# Reading a Nanobody Interface: Greasy Strands with Charged Edges

The target was a minor tail protein; the chain shown may be only one of its domains.

Target sequence: MSTTVIRAIGELTPPPPEPVAVQIVEVHASRIELRAGDQTISVATLFSRGPSWVVDPSIPGVPPCPAFLVTNRSEAIDALTQVGHIYVAAKTGEIK

The binder was a nanobody, a single antibody domain that reaches its target mainly through three loops, CDR1, CDR2 and CDR3.

Starting binder sequence: QVQLVESGGGLVQAGGSLRLSCAASGLTISRYVGGWFRQAPGKEREFVAAIDLGGGAVYADSVKGRFTISRDNSKNTQYLQMNSLKPEDTAVYYCAAYSPSRRSGYGDEEYWGQGTQVTVSS

This is the structural model for those sequences.
């Protein structure tokens, strides 16, 4: 029997907030997005036809951070993954 | 009315140097990723150099160690210093300014200059 069932019977507490989840979406060959549900959080785009990628690390509701260059797709994915960690940490701190 | 205007091109002997300038109006250059591209006759446009908002730079392998991209934000201008020029560097050089958008497709900002000719003779 789970702890949740015992608490529901003898004591009412609000359920814990759902974890904040993000995903990396390769929209097309020139664009990768960090998303939370259907909201785009951050992006990486290929500058013209490459080879450099531009990462916009800005998160909605936070002052913009400067976009920066990385040299390939793998680095762009890694950068967006790090932005995702920051976003999840910030949203977890905002959820009561 | 965004304009990027290249200057500083010309004829130079192999081993020489040129500095290209790209003066921007209608945008603040420091808010954009800057780029230089070139196109030789009968070839596709190719990447030369880019500079991000923090001053980090990336170069094509063919120009590493010879070319330096920079910008002077107080003059709203970016530069390409070209040293040890070779006949293979002969091309029209284009300045670019770029900013991605969180909206897919139609929101990215991409601006190009009209180009300046660089001719390297032996």
């Amino acid at each position: 029997m789970s702890t949740t069932v015992i608490r529901a019977i003898g004591e009412l507490t609000p359920p814990p907030p759902e974890p904040v989840a993000v995903q990396i979406v390769e929209v097309h060959a020139s664009r990768i997005e960090l998303r939370a549900g259907d909201q785009t959080i951050s992006v990486a785009t290929l500058f013209s036809r490459g080879p450099s990628w531009v990462v916009d690390p800005s998160i909605p509701g936070v002052p913009p951070c400067p976009a920066f260059l990385v040299t390939n797709r793998s680095e762009a994915i890694d950068a967006l993954t790090q932005v995702g960690h920051i976003y999840v940490a910030a949203k977890t701190g905002e959820i009561k | 009315q965004v304009q990027l205007v290249e200057s500083g091109g010309g004829l130079v002997q192999a081993g020489g140097s040129l500095r290209l300038s790209c003066a921007a109006s209608g945008l603040t250059i420091s808010r954009y990723v800057g780029g230089w591209f070139r196109q030789a006759p009968g070839k596709e446009r190719e990447f030369v150099a880019a500079i991000d908002l923090g001053g980090g730079a990336v170069y094509a392998d063919s120009v590493k160690g010879r070319f330096t991209i920079s910008r002077d934000n107080s003059k709203n201008t970016q530069y390409l210093q070209m040293n040890s020029l070779k006949p293979e560097d002969t091309a029209v050089y284009y300045c670019a300014a770029y900013s991605p958008s969180r909206r897919s497709g139609y929101g990215d900002e991409e601006y190009w200059g009209q180009g300046t000719q660089v001719t390297v003779s032996s």

Residues are numbered sequentially along each chain as shown, not by an antibody scheme.

The site posed a mixed chemical problem. The target's Phe47, Val54, Phe68 and Leu69 offered a greasy surface, which rewards close packing by nonpolar groups. Around it lay the charged Arg31 and Asp56, the polar Thr45, and exposed backbone that wants hydrogen bonds. In the starting model, the binder's Val33, Ala50 and Val58 covered greasy ground, Asp52 bonded to the backbone of the target's Leu69, and CDR3 handled Thr45 and Arg31.

Every structure and every outcome below was computed by a prediction model; none has been tested at the bench. Each round of mutations was made on the running best, the best design so far.

## Round 1: arginine at 35, threonine at 101, histidine at 108

Mutant: arginine in place of Gly35, threonine in place of Ser101 and histidine in place of Asp108; predicted classification: strongly affinity-reducing. The starting design remained the running best. There, Gly35 in CDR1 lay near the target's Phe47, while in CDR3 the backbone of Ser101 bonded to the target's Arg31 and Asp108 formed a salt bridge with that same arginine. The mutant's contacts could not be modelled with confidence. One plausible problem was bulk at position 35, where glycine has no side chain.

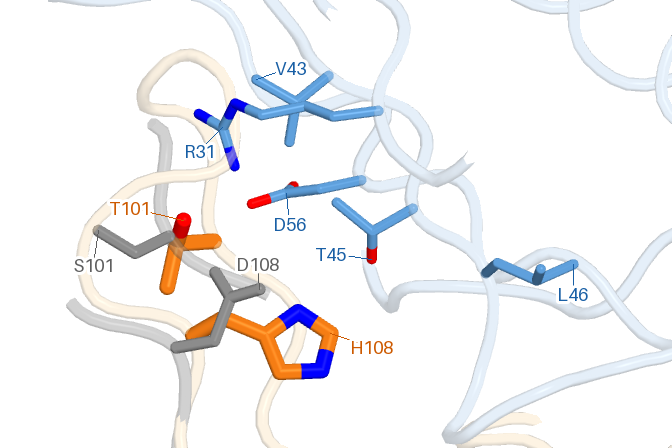
Histidine in place of Asp108 and threonine in place of Ser101, with the old side chains in gray, the new ones in orange and target residues including Arg31 and Thr45 in blue; the variant is laid onto the earlier design's pose. Each close-up shows one of several predicted models, with close polar atoms joined by dashes; the description keeps to bonds found in a majority of the models.

## Round 2: leucine at 50, alanine at 58, aspartate at 96

If leucine replaced Ala50, alanine replaced Val58 and aspartate replaced Ala96, binding would probably be badly compromised, so the running best was unchanged. Ala50 and Val58, both in CDR2, had packed against the target's Leu69, with Ala50 also touching Phe47 and Val58 touching Thr71. Ala96 in CDR3 had sat on Phe47. No dependable placement emerged for the new side chains. Aspartate probably suited position 96 poorly, since it set a negative charge against an aromatic ring.

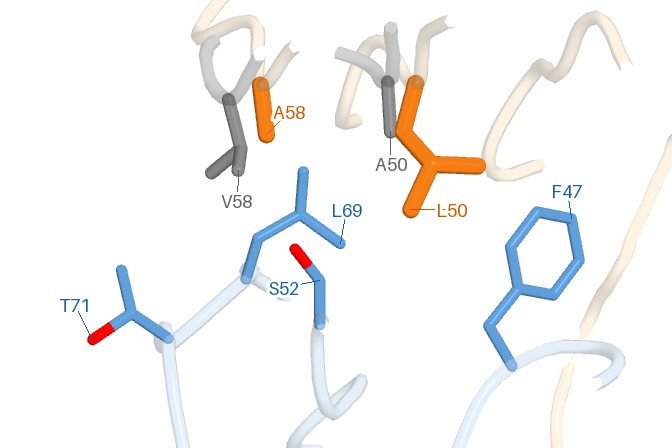
Leucine in place of Ala50 and alanine in place of Val58, near the target's Phe47, Leu69 and Thr71.

## Round 3: histidine in place of Tyr98

Histidine in place of Tyr98, applied to this binder, was predicted to yield a tighter binder of the target, and it became the running best. Tyr98, in CDR3, had hydrogen-bonded to the target's Thr45 and packed on Phe47 and Val54. His98 kept all three contacts. The difference appeared elsewhere: the binder's Glu110 now packed on Phe47 and bonded to the backbone of Ser48. Histidine is smaller than tyrosine, which may have given Glu110 room to approach.

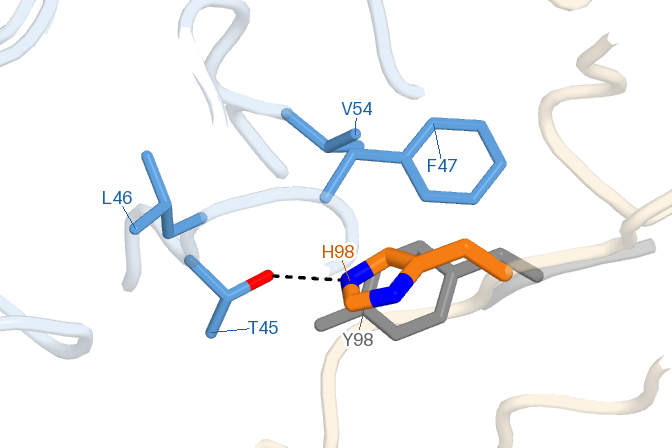
Histidine in place of Tyr98, beside the target's Thr45, Phe47 and Val54.

## Round 4: tyrosine in place of Glu110

Variant: tyrosine in place of Glu110 on the binder; predicted affinity sharply decreased relative to the running best, which was kept. Glu110 lies late in CDR3, and its side chain held the backbone of the target's Ser48 while packing on Phe47 and Ser48. Where Tyr110 would sit was left unresolved. The likeliest loss was glutamate's charged carboxylate, which tyrosine lacks.

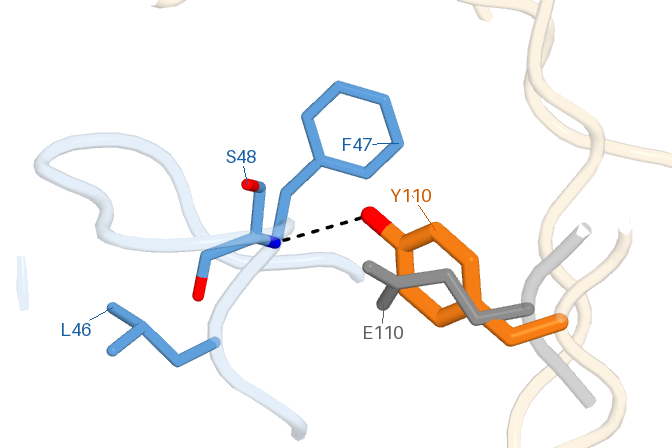
Tyrosine in place of Glu110, near the target's Phe47 and Ser48.

## Round 5: lysine at 53, asparagine at 104, asparagine at 110

With lysine in place of Leu53, asparagine in place of Ser104 and asparagine in place of Glu110, the association of this binder with the target seemed to deteriorate greatly in the prediction. None of the three was carried forward. Leu53 in CDR2 had packed on the target's Pro66; Lys53 made only slight contact there. Ser104 in CDR3 had hydrogen-bonded to the target's Glu33, and Asn104 instead grazed Thr40. Asn110 held nothing steadily, perhaps because it is shorter than glutamate and uncharged. The binder's Arg102 also lost its bond to the backbone of Ile41. The three effects cannot be separated.

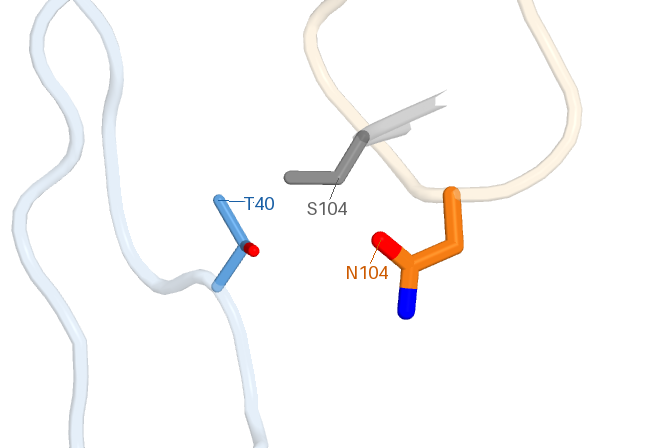
Asparagine in place of Ser104, near the target's Thr40, with the old binder laid onto the new pose.

## Round 6: glutamate in place of His98

The effect of glutamate in place of His98 on predicted binding was severely detrimental, and His98 stayed. Histidine had bonded to the target's Thr45 while lying against Phe47 and Val54. The model gave no trustworthy position for Glu98. A full negative charge probably sat badly against those two greasy residues.

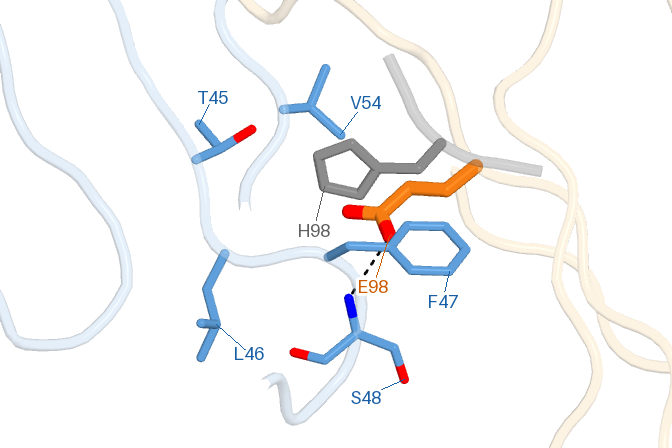
Glutamate in place of His98, near the target's Thr45, Phe47 and Val54.

## Round 7: valine at 34, aspartate at 35, asparagine at 53

Mutant: valine in place of Gly34, aspartate in place of Gly35 and asparagine in place of Leu53; predicted classification: strongly affinity-reducing. The running best stood. Both CDR1 glycines had lain at the margin of the target's Phe47, and Leu53 had covered Pro66. The variant's own contacts were too uncertain to read. As in Round 1, a side chain at position 35 may have crowded the site, though the asparagine or the valine could equally have contributed.

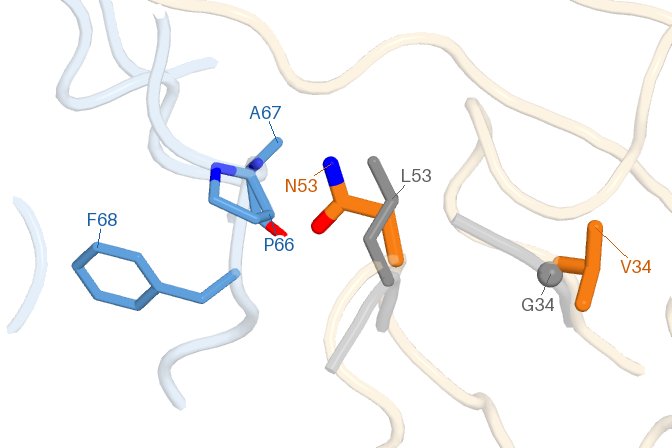
Asparagine in place of Leu53 and valine in place of Gly34, near the target's Pro66, Ala67 and Phe68, with the variant laid onto the earlier design's pose.

## Round 8: leucine at 35, tryptophan at 102, tyrosine at 103

If leucine replaced Gly35, tryptophan replaced Arg102 and tyrosine replaced Arg103, binding would probably be heavily compromised; the running best was retained. Arg102, in CDR3, had been a busy residue: a salt bridge with the target's Asp56, side-chain bonds to the backbone of Ile41 and Ser58, and a bond from its own backbone to Arg31. Arg103 had made only a marginal approach to Arg31. No reliable new pose was found. Tryptophan carries no positive charge to pair with Asp56, a probable part of the cost.

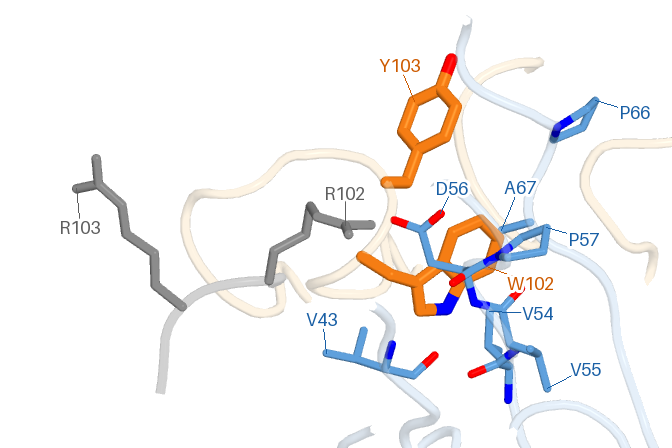
Tryptophan in place of Arg102 and tyrosine in place of Arg103, near the target's Val43, Val54 and Asp56, with the variant laid onto the earlier design's pose.

## Round 9: methionine at 52, glutamine at 53, histidine at 104

Methionine in place of Asp52, glutamine in place of Leu53 and histidine in place of Ser104, applied to this binder, were predicted to yield a much looser binder of the target. All three were dropped. Asp52, in CDR2, had packed on the target's Phe68 and Leu69 and bonded to the backbone of Leu69. Leu53 had rested on Pro66, and Ser104 had bonded to Glu33. The replacements could not be placed with any certainty. Methionine's nonpolar side chain was a poor substitute for aspartate's hydrogen bond, which may explain some of the loss.

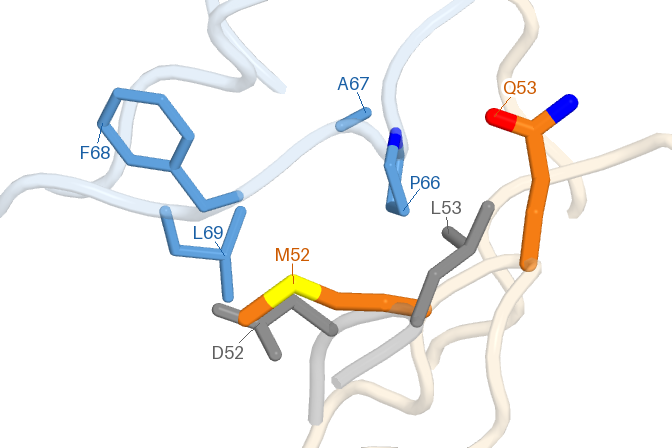
Methionine in place of Asp52 and glutamine in place of Leu53, near the target's Pro66, Phe68 and Leu69.

## Round 10: alanine in place of Glu110

Variant: alanine in place of Glu110 on the binder; predicted affinity fell far below that of the running best, which kept its glutamate. This was a cleaner test than Round 5, because nothing else changed. Alanine removed nearly the whole side chain, and with it the group that had bonded to the backbone of the target's Ser48. The resulting pose was not reliable, but the missing carboxylate remained the simplest explanation.

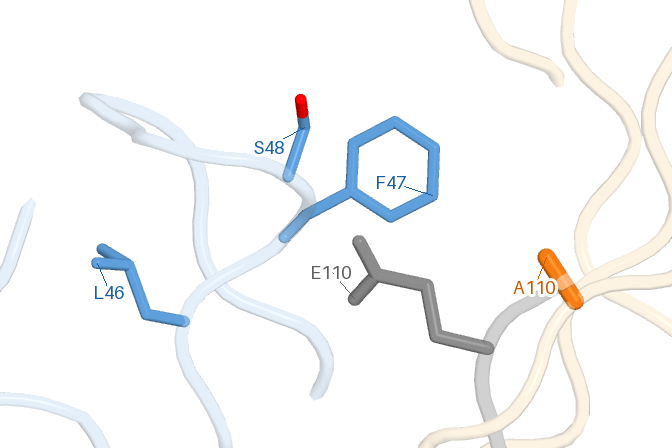
Alanine in place of Glu110, near the target's Phe47 and Ser48.

## Round 11: leucine at 35, glutamine at 101, tyrosine at 104

With leucine in place of Gly35, glutamine in place of Ser101 and tyrosine in place of Ser104, the predicted association of this binder with the target seemed to deteriorate greatly. The running best held its place. Ser101 had used its backbone to bond to the target's Arg31, and the small Ser104 had bonded to Glu33. The new arrangement was unclear. Tyrosine is far bulkier than serine and may not have fitted at position 104, but the other two mutations were not ruled out.

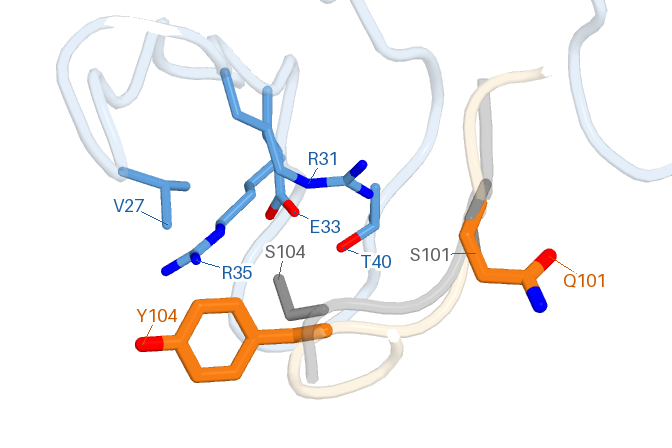
Tyrosine in place of Ser104 and glutamine in place of Ser101, near the target's Arg31, Glu33 and Thr40.

## Round 12: tyrosine at 52, valine at 53, glycine at 101

The effect of tyrosine in place of Asp52, valine in place of Leu53 and glycine in place of Ser101 on predicted binding was strongly detrimental, and the running best was unaltered. Asp52 had bonded to the backbone of the target's Leu69, Leu53 had packed on Pro66, and the backbone of Ser101 had reached Arg31. Again the model offered no firm pose. Tyrosine is much larger than aspartate and uncharged, so it probably fitted poorly at position 52.

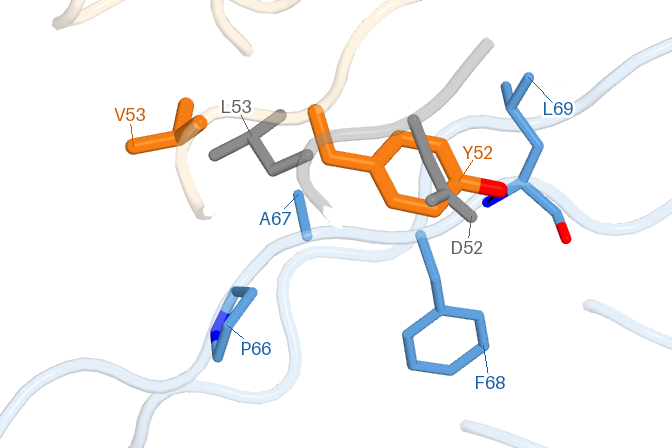
Tyrosine in place of Asp52 and valine in place of Leu53, near the target's Pro66, Phe68 and Leu69.

## Round 13: glutamate at 52, lysine at 56, histidine at 58

Mutant: glutamate in place of Asp52, lysine in place of Gly56 and histidine in place of Val58; predicted classification: strongly affinity-reducing. The running best was kept. Here the pose could be read. Glu52 reproduced all of aspartate's contacts with the target's Phe68 and Leu69. Lys56 found no steady partner, and His58 kept Leu69 but lost Thr71. Farther off, Ala50 came away from Phe47 and Leu69, and the backbone of Arg102 let go of Arg31. The bulkier CDR2 side chains may have shifted the binder slightly; which one mattered most is unknown.

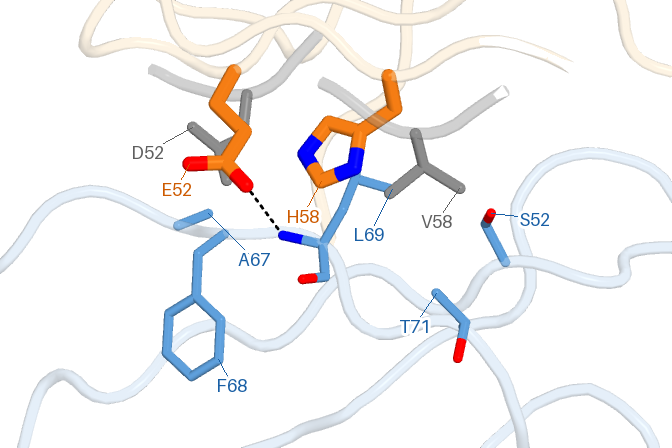
Glutamate in place of Asp52 and histidine in place of Val58, near the target's Phe68, Leu69 and Thr71.

## Round 14: serine at 33, leucine at 34, glutamine at 53

If serine replaced Val33, leucine replaced Gly34 and glutamine replaced Leu53, binding would probably be improved, and this triple mutant became the running best. Ser33, in CDR1, kept only Val54 of the three target residues that valine had touched, giving up Phe47 and Leu69. Leu34 stayed at the edge of Phe47. Gln53 still packed on Pro66 and added a bond to the backbone of Ala67, which leucine's side chain could not make. That bond may have helped, but glutamine had also been part of the failed trio in Round 9, so the credit belongs to the set.

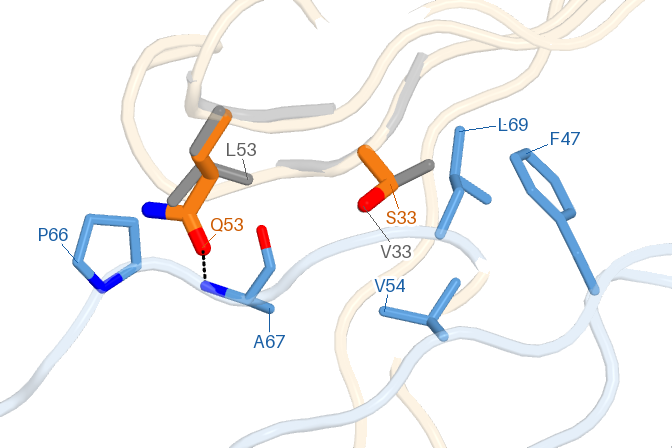
Serine in place of Val33 and glutamine in place of Leu53, near the target's Val54, Pro66 and Ala67.

## Round 15: valine in place of Ile29

Valine in place of Ile29, applied to this binder, was predicted to yield a binder of the target roughly equivalent to the running best, so isoleucine was retained. Position 29, in CDR1, had no steady contact with the target before or after. Both side chains are nonpolar and differ little in size, which fits the small effect.

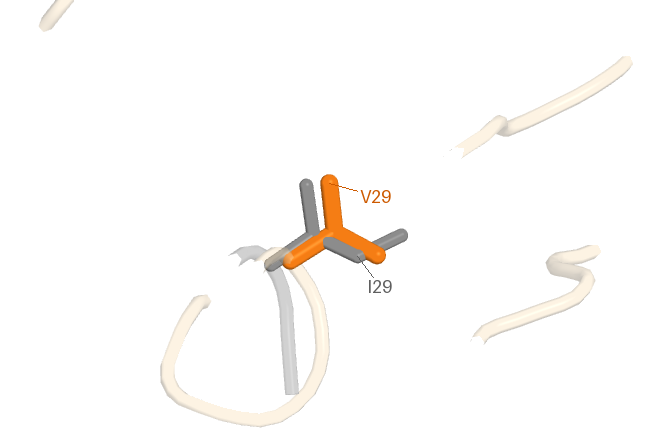
Valine in place of Ile29, with no target residue close enough to be drawn.

## Round 16: proline in place of Ser33

Variant: proline in place of Ser33 on the binder; predicted affinity sharply decreased relative to the running best, and serine stayed. By contacts alone this was a surprise. Ser33 had touched only the target's Val54, whereas Pro33 touched Val54, Ala67, Phe68 and Leu69. The one listed loss was the packing of the binder's Glu110 on Phe47, which hardly accounts for so large a drop. Proline stiffens the backbone, and that may have strained CDR1.

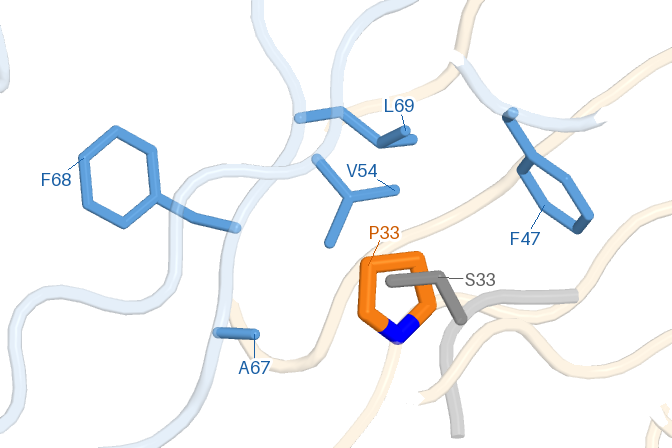
Proline in place of Ser33, near the target's Val54, Phe68 and Leu69.

## Round 17: glutamate at 53, leucine at 98, proline at 104

With glutamate in place of Gln53, leucine in place of His98 and proline in place of Ser104, the predicted association of this binder with the target seemed to deteriorate, plainly though less drastically than in Round 16. The running best was not replaced. Glu53 kept the bond to the backbone of the target's Ala67. Leu98 packed on Thr45, Phe47 and Val54 but could not hydrogen-bond to Thr45, a likely cost. Pro104 lost Glu33, and Glu110 lost both Phe47 and the backbone of Ser48. New contacts from Arg102 to Val43 and from Asp108 to Thr45 did not make up the difference.

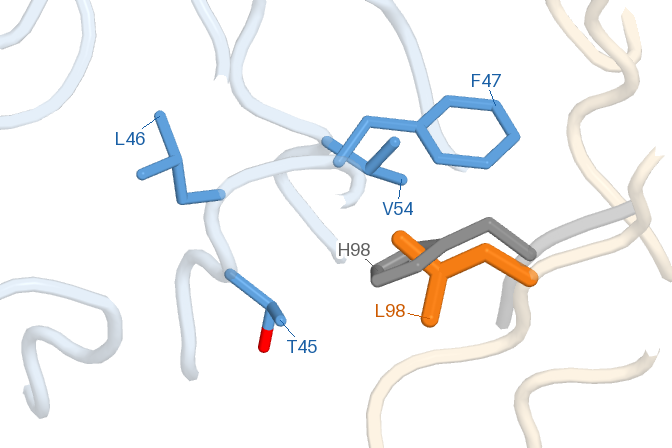
Leucine in place of His98, near the target's Thr45, Phe47 and Val54.

## Round 18: valine at 29, aspartate at 107, asparagine at 108

The effect of valine in place of Ile29, aspartate in place of Gly107 and asparagine in place of Asp108 on predicted binding was favorable, and the trio was carried into the running best. Val29 and Asp107 made no steady contact with the target. Asn108 kept its packing on Thr45 but gave up the salt bridge with Arg31. The contacts therefore do not explain the gain. Valine at 29 had been neutral alone, so the benefit more likely came from the two CDR3 mutations, singly or together.

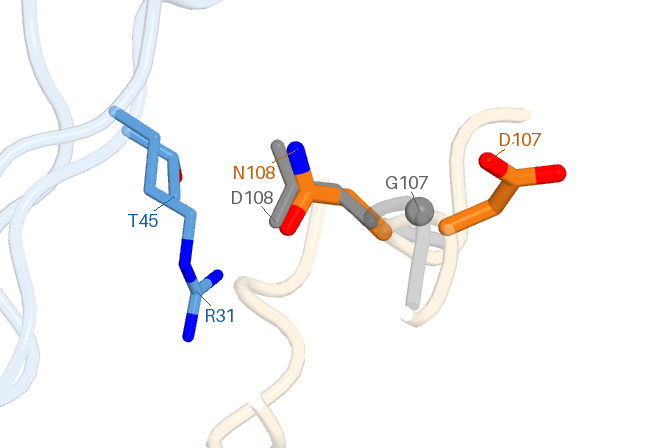
Asparagine in place of Asp108 and aspartate in place of Gly107, near the target's Arg31 and Thr45.

## The final design

The product of Round 18 was the best design overall, predicted to bind far better than the starting nanobody, with a confidently modelled interface.

Final binder sequence: QVQLVESGGGLVQAGGSLRLSCAASGLTVSRYSLGWFRQAPGKEREFVAAIDQGGGAVYADSVKGRFTISRDNSKNTQYLQMNSLKPEDTAVYYCAAHSPSRRSGYDNEEYWGQGTQVTVSS

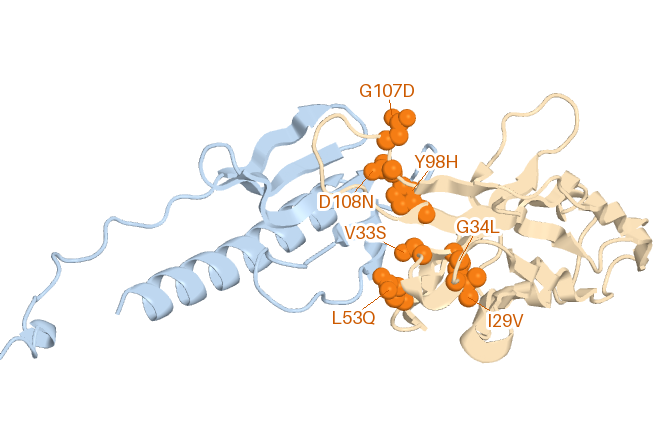
The whole final complex, with the target in pale blue, the binder in pale orange and the side chains that differ from the start as orange spheres.

## What this target wants from a binder

The predictions favored a binder that covers the target's greasy center with modest side chains and secures the edges with well-placed polar ones.

Position 98 gave the clearest lesson. It wants a side chain that can lie on Phe47 and Val54 and also hydrogen-bond to Thr45. Histidine was favored over tyrosine, glutamate was strongly disfavored, and leucine appeared only in a losing trio. Position 110 wants glutamate: tyrosine and alanine each failed alone, and asparagine failed in company.

In CDR2, aspartate at 52 is worth keeping for its bond to the backbone of Leu69. Every substitute tried there, even the closely related glutamate, belonged to a losing set. Position 53 favored glutamine, but only in the company of Round 14. Small nonpolar residues at 50, 58 and 96 served the greasy center, and the changes tried there all came in losing groups.

At the charged edge, Arg102 pairs with Asp56 and the small Ser104 bonds to Glu33; both look worth preserving, though neither was tested alone. The salt bridge from position 108 to Arg31 looked expendable, since asparagine there was part of a winning set.

Finally, the predictions advise against proline at 33 and suggest caution about any side chain at 35. They also warn against counting contacts: proline at 33 gained several and lost badly, while the last improvement came with a salt bridge fewer.